Designing a minibinder against a CENP-V/GFA domain protein

The target was a bacterial CENP-V/GFA domain-containing protein, possibly one domain of a longer chain. Its site combined a helical stretch near the C-terminus, rich in aromatic and other nonpolar side chains, with nonpolar strand residues and two proline-containing loops.

Target sequence: MSQSCACSCGESRFAVSGMPITRLLCHCTICQSVCKQPFADVTAWWGGAITLPERHNVQFKKYRAPPALRRGTCGSCGMPVVGFLRLAPFLRLAFVPSANFPDQAALPKPKAHIFYHRRLTDASDNLPKVSGYWPSELTVTKLVMGGMFDATSNA

The starting binder had 64 residues arranged in two helices: MKKEKLLRIYELIKEAMTRELEKYVRREMKKGKSEKAKEQIIYEKKFQQNFLAIFKENIKKVKK

Modelled complex:
């Protein structure tokens, strides 16, 4: 079903349909800077799950990190709205801050902390904590893949 | 989803990622070599290899 999501200030609104592939806690320095928080709590989606209005004020910028992620921030408040990763012409992933959802409690639990070597503070939970660039990238890839296959086989 | 259909999707993704990398390499060659471009090419290849390997491993786990 479709949910009405919004940035922190409410101006950049968009629709998200279906269920997320996975949810992660990212401690990388880019996420810290863009979110203005010690880490980013984000959900991963197929790109087709995201519907931006024809007229929107989301400012997209390409960040140099593999894979290259185009991050959209609200043109009014500057807070993150949605990011897109294009793997192929027919295959896009999207990443939406959990805070942009109207009911965060309805979201699945986070699966892991990634880029944990960049953390500003130790996490007290029992979630897996992945440090190092390539181990973190592999973890994201594995979780996105696992979520995709689990959603199709266990629905 | 049947394993056969997933293997077809795998091949389509592999083909698309390979084409995109070839385009990127071609563009960077026209600009002349740079250390940043060489590093980015190596990086994109490693990402592609890891992504495809993990995709294929997940296909193996699917019961018909």
């Amino acid at each position: 079903m479709s949910q009405s999501c919004a940035c922190s200030c409410g101006e950049s609104r968009f629709a998200v349909s279906g269920m997320p592939i996975t949810r992660l806690l990212c401690h990388c320095t880019i996420c810290q800077s863009v979110c203005k928080q010690p880490f980013a709590d984000v959900t991963a989606w197929w790109g087709g799950a995201i519907t931006l209005p024809e007229r929107h004020n989301v400012q997209f910028k390409k960040y140099r990190a593999p894979p290259a992620l185009r991050r959209g921030t609200c043109g009014s408040c500057g807070m993150p709205v949605v990011g897109f990763l294009r793997l192929a012409p027919f295959l896009r992933l999207a990443f939406v801050p959990s805070a942009n959802f109207p009911d965060q409690a309805a979201l699945p639990k986070p699966k892991a902390h990634i880029f944990y070597h960049r953390r500003l503070t130790d996490a007290s939970d029992n979630l897996p904590k992945v440090s190092g660039y390539w181990p973190s990238e592999l973890t994201v890839t594995k979780l996105v893949m696992g979520g995709m296959f689990d959603a199709t086989s266990n629905a | 989803m049947k394993k056969e259909k997933l293997l077809r999707i795998y091949e389509l993704i592999k083909e698309a990622m390979t084409r995109e990398l070839e385009k990127y390499v071609r563009r960077e060659m026209k600009k002349g070599k740079s250390e940043k471009a060489k590093e980015q090419i190596i990086y994109e290849k490693k990402f592609q290899q890891n992504f495809l390997a993990i995709f294929k491993e997940n296909i193996k786990k699917v019961k018909k």

All structures and outcomes here were computed by a structure prediction model rather than measured, so real binding may differ. In each round, a script made mutations in the template, meaning the best binder so far.

Round 1 tried F51I. Phe51, in the binder's second helix, lay against the target's Leu87 and Met145. What the mutation did to predicted binding was weaken it greatly, and the model could no longer place the binder with confidence. Isoleucine is also nonpolar, but it is shorter and branches close to the backbone, so it probably could not span the gap between the target's strand and helix as the ring had.

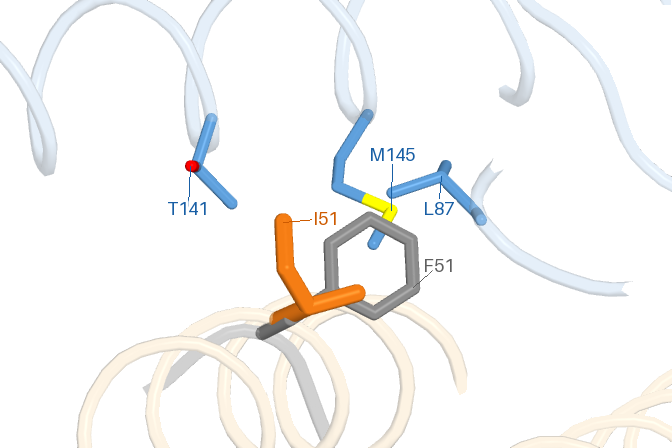
F51I laid onto the template's pose, with the old side chain gray, the new one orange, and target residues Leu87, Thr141 and Met145 blue. Here and below, any dashes link polar atoms that lie close in one sampled model; the text goes by what most predictions agree on, which may be fewer bonds.

Round 2 made M17R in the first helix, where Met17 only grazed the target's Leu87. Were it adopted, the target would be held about equally tightly, according to the prediction, so the template stayed. The arginine formed a hydrogen bond to the backbone of target Arg86. Other contacts came and went, with binder Ile13 leaving target Phe90 and binder Phe47 leaving target Leu87, and the gains and losses may have cancelled.

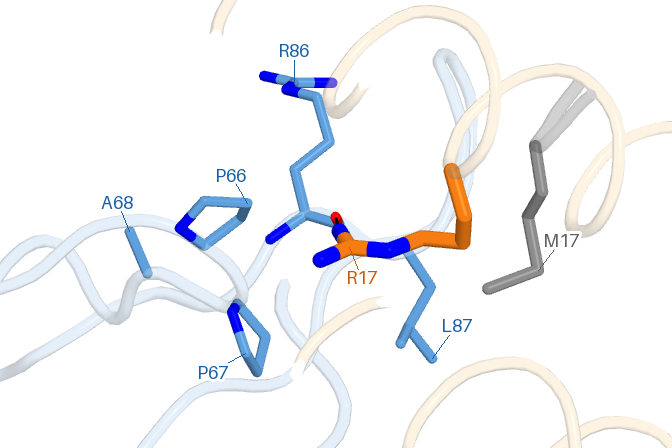
M17R with target residues Pro66, Pro67, Ala68, Arg86 and Leu87.

Round 3 tested F55T in the second helix, where Phe55 rested on the target's Met145 and Phe149. Relative to the template, modelled binding deteriorated sharply, and no reliable complex emerged. A small, polar threonine presumably left bare the nonpolar surface that the ring had covered.

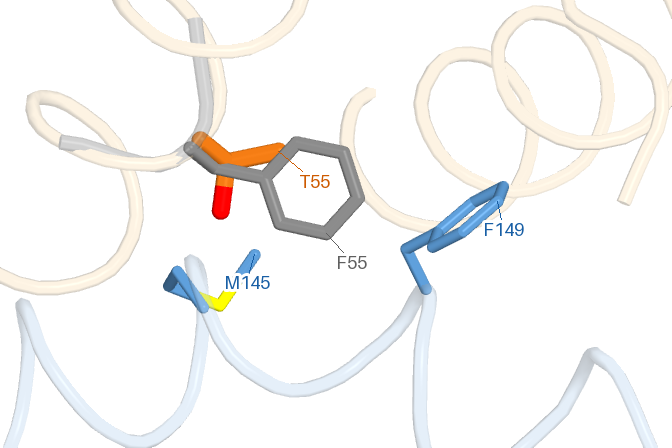
F55T beside the target's Met145 and Phe149.

Round 4 brought N58G, one turn further along, where Asn58 also touched target Met145 and Phe149. What it did, basically, was reduce expected binding, leaving the binder's placement uncertain. Glycine has no side chain to pack and tends to loosen helices, and either effect could have contributed.

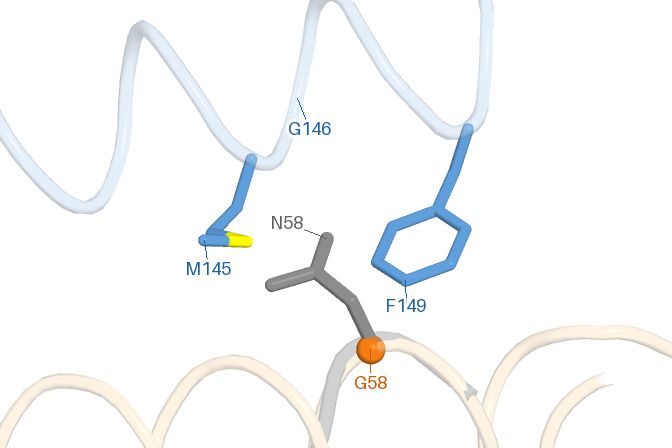
N58G with target residues Met145, Gly146 and Phe149.

Round 5 combined L12R, I13L and F51H. In the binder's first helix, Leu12 touched target Phe90 and Ile13 touched target Phe90 and Leu91, while binder Phe51 bridged target Leu87 and Met145. Against the template, the combination likely lost heavily on predicted binding, and it gave no dependable contacts to inspect. A polar histidine in the nonpolar setting of position 51 was a plausible cause, given round 1, but the three effects could not be separated.

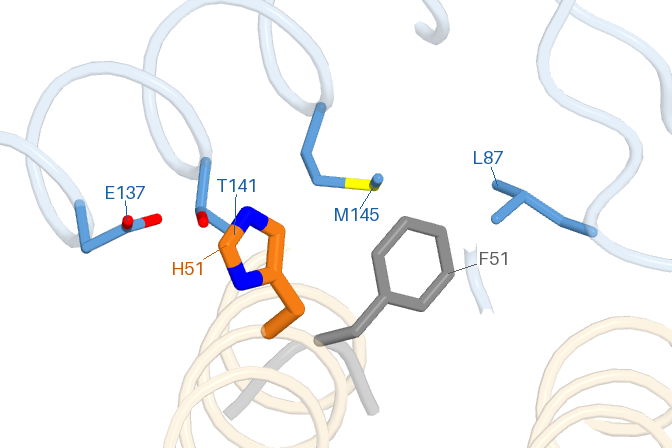
F51H among target residues Leu87, Glu137, Thr141 and Met145.

Round 6 tried K46Y in the second helix, where Lys46 lay against the target's Trp134. Here the mutation lowered computed binding greatly, and the bound arrangement became uncertain. Lysine can lay a flexible chain and a positive charge along a tryptophan ring, a fit that the stiff, neutral tyrosine may have been unable to copy.

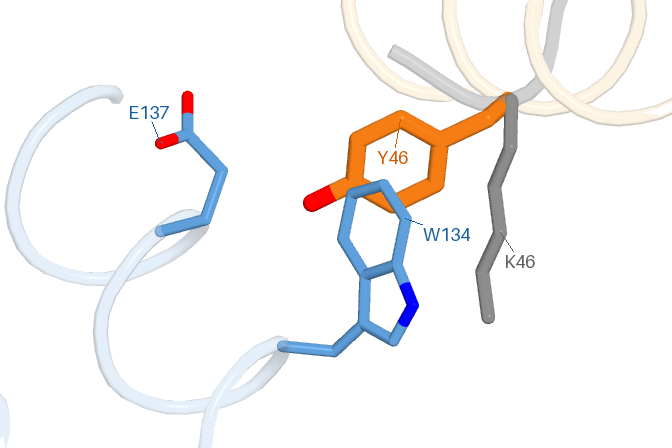
K46Y laid onto the template's pose, with target Trp134 and Glu137.

Round 7 paired K46R with F47I. Binder Lys46 touched target Trp134, and its neighbor Phe47 sat against target Pro67 and Leu87. The pair's predicted effect on binding was to weaken it severely, with no trustworthy placement on the target. Because arginine keeps lysine's charge and flexibility, the lost ring at position 47 seemed the likelier cause, though neither mutation was tested alone.

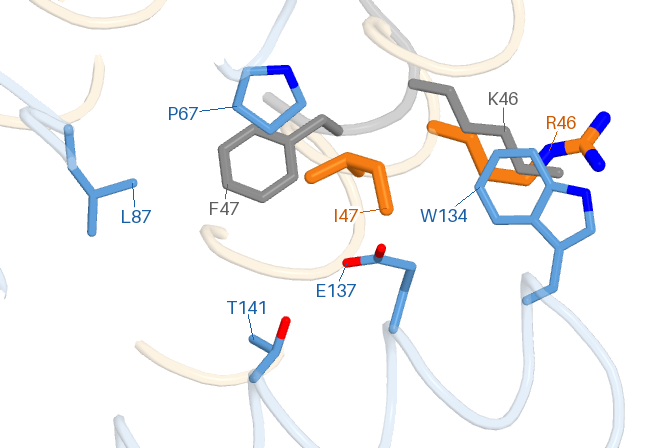
F47I and K46R with target residues Pro67, Leu87, Trp134, Glu137 and Thr141.

Round 8 made L6R early in the first helix, where Leu6 touched the target's Phe149. Were it adopted, the target would be expected to be held far more weakly. The model did not settle on a complex. Binder Phe55, Asn58, Ile59 and Val62 gathered around the same target ring, and a long, charged side chain may have disrupted that largely nonpolar cluster.

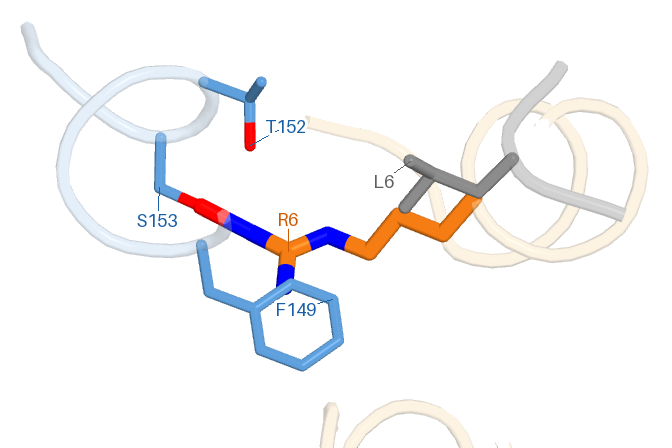
L6R near the target's Phe149, Thr152 and Ser153.

Round 9 combined L12A, F55L and N58R. Binder Leu12 touched target Phe90, while binder Phe55 and Asn58 shared target Met145 and Phe149. Relative to the template, still the starting design, predicted binding deteriorated greatly, and the new contacts could not be read reliably. Shrinking two nonpolar side chains and adding a charge beside a nonpolar patch could each have played a part.

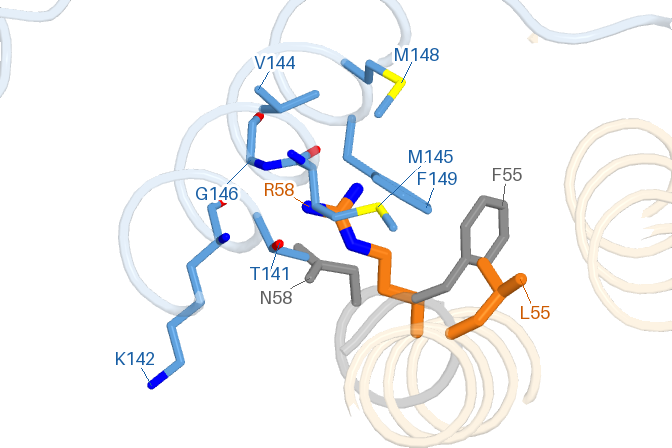
N58R and F55L laid onto the template's pose, with target residues including Lys142, Met145, Met148 and Phe149.

Round 10 tested E44Y in the second helix, where Glu44 made no consistent contact with the target. What it did, in short, was boost predicted binding, and the variant became the template. Tyr44 settled against target Pro66 and Pro67. Elsewhere, binder Ile9 met target Phe90, and binder Gln40 formed a hydrogen bond to the backbone of target Pro66. Aromatic rings stack well on prolines, so the tyrosine probably made use of a surface that glutamate suited poorly.

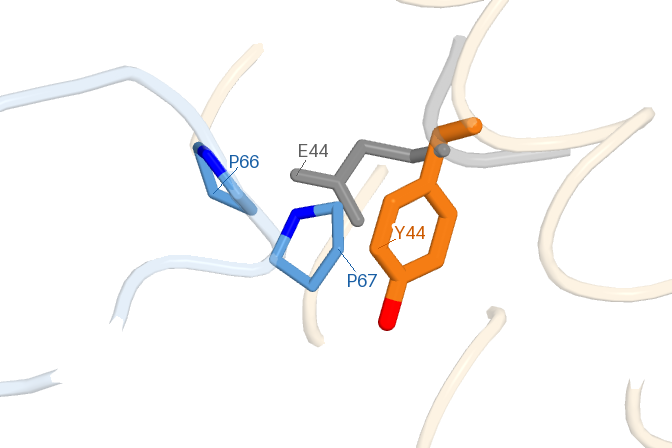
E44Y beside the target's Pro66 and Pro67.

Round 11 paired A16D in the first helix with K46E in the second. Binder Ala16 touched target Ala88, and binder Lys46 touched target Trp134. Against the new template, the pair likely lost by a wide margin on modelled binding. Yet binder Asp16 formed a salt bridge with target Arg86 and touched target Ala88 and Pro89, while binder Glu46 stayed on the tryptophan. Further polar contacts appeared, but binder Ile13 and Phe47 lost target Phe90 and Leu87, respectively. The polar gains may not have repaid the lost packing, and a negative charge near target Glu137 may have added repulsion.

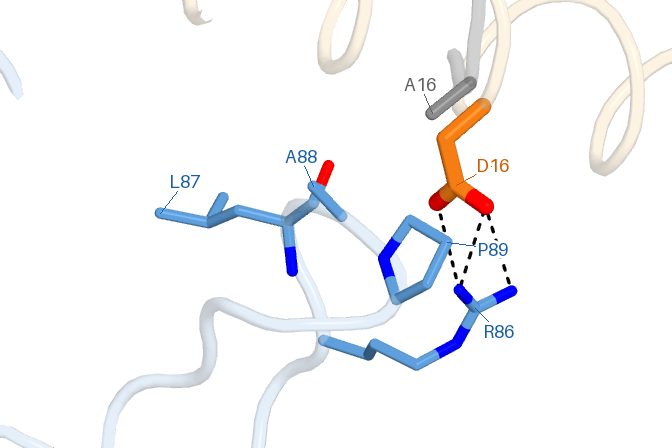
A16D with target residues Arg86, Leu87, Ala88 and Pro89.

Round 12 brought I9H, Y43L and K46F. Binder Ile9 touched target Phe90, and binder Lys46 touched target Trp134. Tyr43, in the binder's second helix, formed hydrogen bonds to target Arg64 and Tyr133 and also lay against target Pro67 and Trp134. Here the mutations lowered predicted binding steeply, and no convincing complex was found. Leucine cannot make those side-chain hydrogen bonds, histidine added polarity at a nonpolar contact, and position 46 again carried a neutral ring, so several causes were possible.

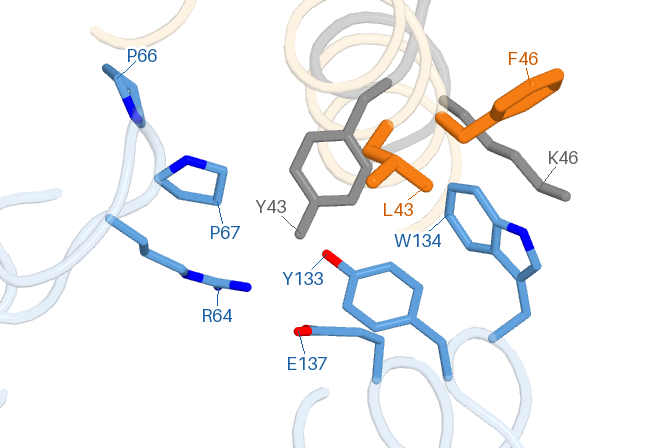
Y43L and K46F with target residues including Arg64, Pro67, Tyr133 and Trp134.

Round 13 tried Y43H and K46R, replacing the binder tyrosine bonded to target Arg64 and Tyr133 and the lysine resting on target Trp134. What the pair did to computed binding was strengthen it, and both mutations joined E44Y in the template. His43 kept both hydrogen bonds and still touched target Tyr133 and Trp134. Binder Arg46 stayed on the tryptophan, and binder Phe47 gained contact with target Glu137. Retaining a hydrogen-bonding ring and a flexible positive side chain in different shapes may have refined the fit, but neither mutation could be credited alone.

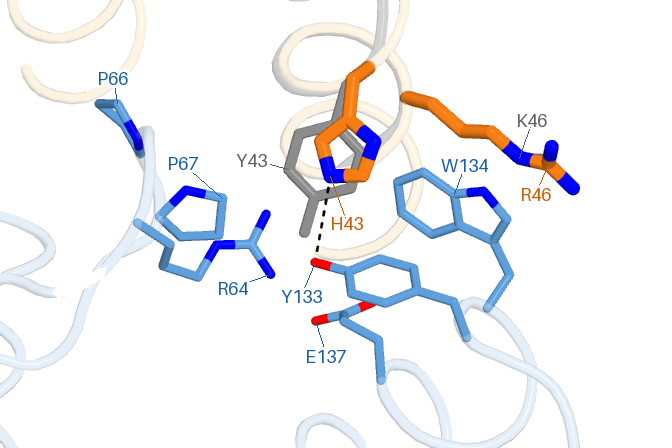
Y43H and K46R with target residues including Arg64, Tyr133, Trp134 and Glu137.

Round 14 paired L12K with I59V. Binder Leu12 touched target Phe90, and Ile59, late in the binder's second helix, touched target Phe149. Were the pair adopted, the modelled hold on the target would be about as tight, so the template was kept. Both new residues retained their partners, although binder Ile9 slipped off target Phe90. Lysine's carbon chain and the smaller valine apparently supplied enough nonpolar surface.

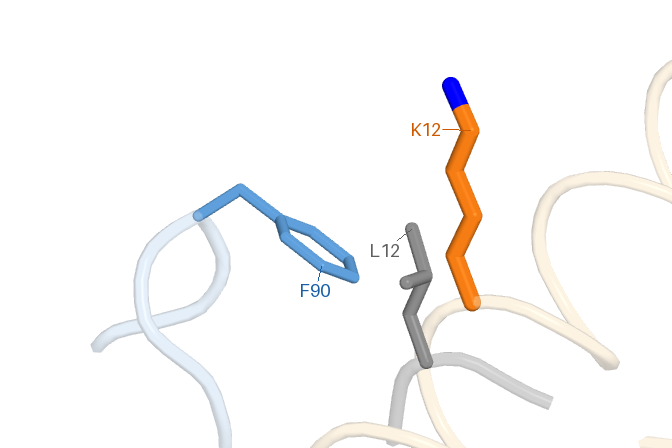
L12K beside the target's Phe90.

Round 15 combined L6A, I9L and Y24F, all in the first helix. The old residues touched, in order, target Phe149, target Phe90, and target Ala65 and Pro66. Relative to the template, predicted binding improved, and all three were carried forward. Each new residue kept the same partners, while binder Met1 now reached target Phe149 and made a hydrogen bond from its own backbone to target Thr152. The small alanine may have made room for the start of the chain, though the mutations' separate shares were unknown.

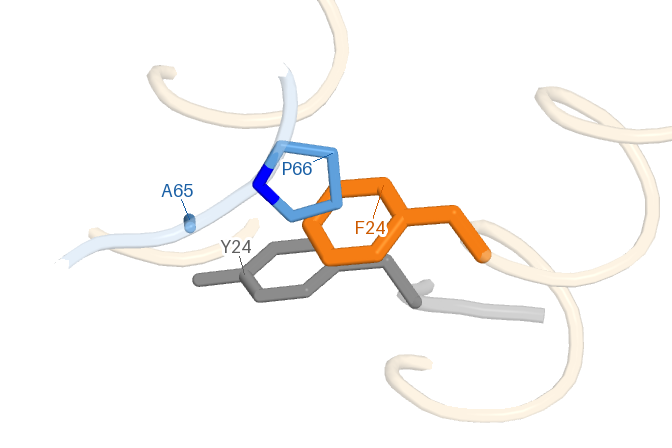
Y24F with the target's Ala65 and Pro66.

Round 16 tested Q40E and Q49E in the second helix. Binder Gln40 touched target Ala65, whereas Gln49 had no lasting partner on the target. Here the mutations kept expected binding roughly steady and were not retained. Binder Glu40 still touched the alanine and Glu49 remained free, suggesting that both charges could stay exposed to water.

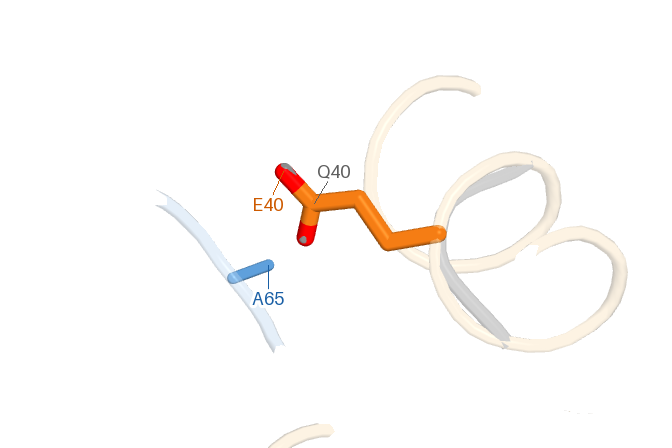
Q40E beside the target's Ala65.

The best design overall came from round 15 and carried L6A, I9L, Y24F, Y43H, E44Y and K46R. It was predicted to bind far better than the starting design, through a confidently modelled interface.

Final sequence: MKKEKALRLYELIKEAMTRELEKFVRREMKKGKSEKAKEQIIHYKRFQQNFLAIFKENIKKVKK

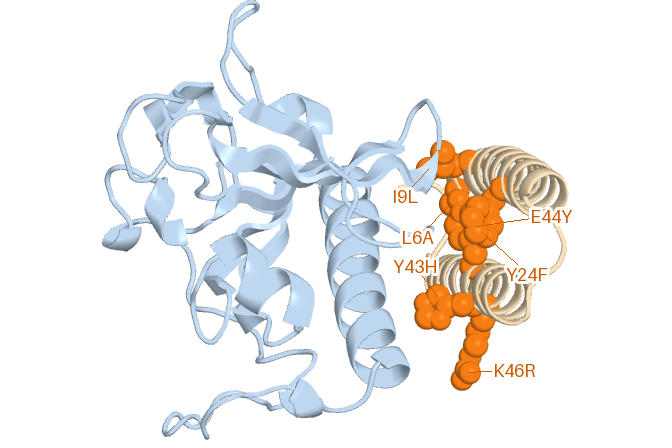
The whole final complex, with the target pale blue, the binder pale orange, and side chains that differ from the start as orange spheres.

Overall, the predictions favored a second helix with an aromatic face: binder Phe51 between target Leu87 and Met145, binder Phe55 on target Met145, Met148 and Phe149, and binder Tyr44 on target Pro66 and Pro67. Single mutations supported each of these, while the case for binder Phe47 rested on a paired change. Near target Arg64, Tyr133 and Trp134, the predictions preferred a hydrogen-bonding ring at binder position 43 and a flexible, positive side chain at 46. In the first helix they favored nonpolar residues at 6, 9, 13 and 16, with alanine sufficient at 6, although most of that evidence came from combined mutations.

Charge was tolerated, without predicted gain, at binder positions 12, 17, 40 and 49. The changes to avoid, as modelled, were smaller or more polar replacements for the central phenylalanines, glycine at 58, arginine at 6, a neutral ring at 46, and acidic residues at 16 and 46 together, even when these created new salt bridges.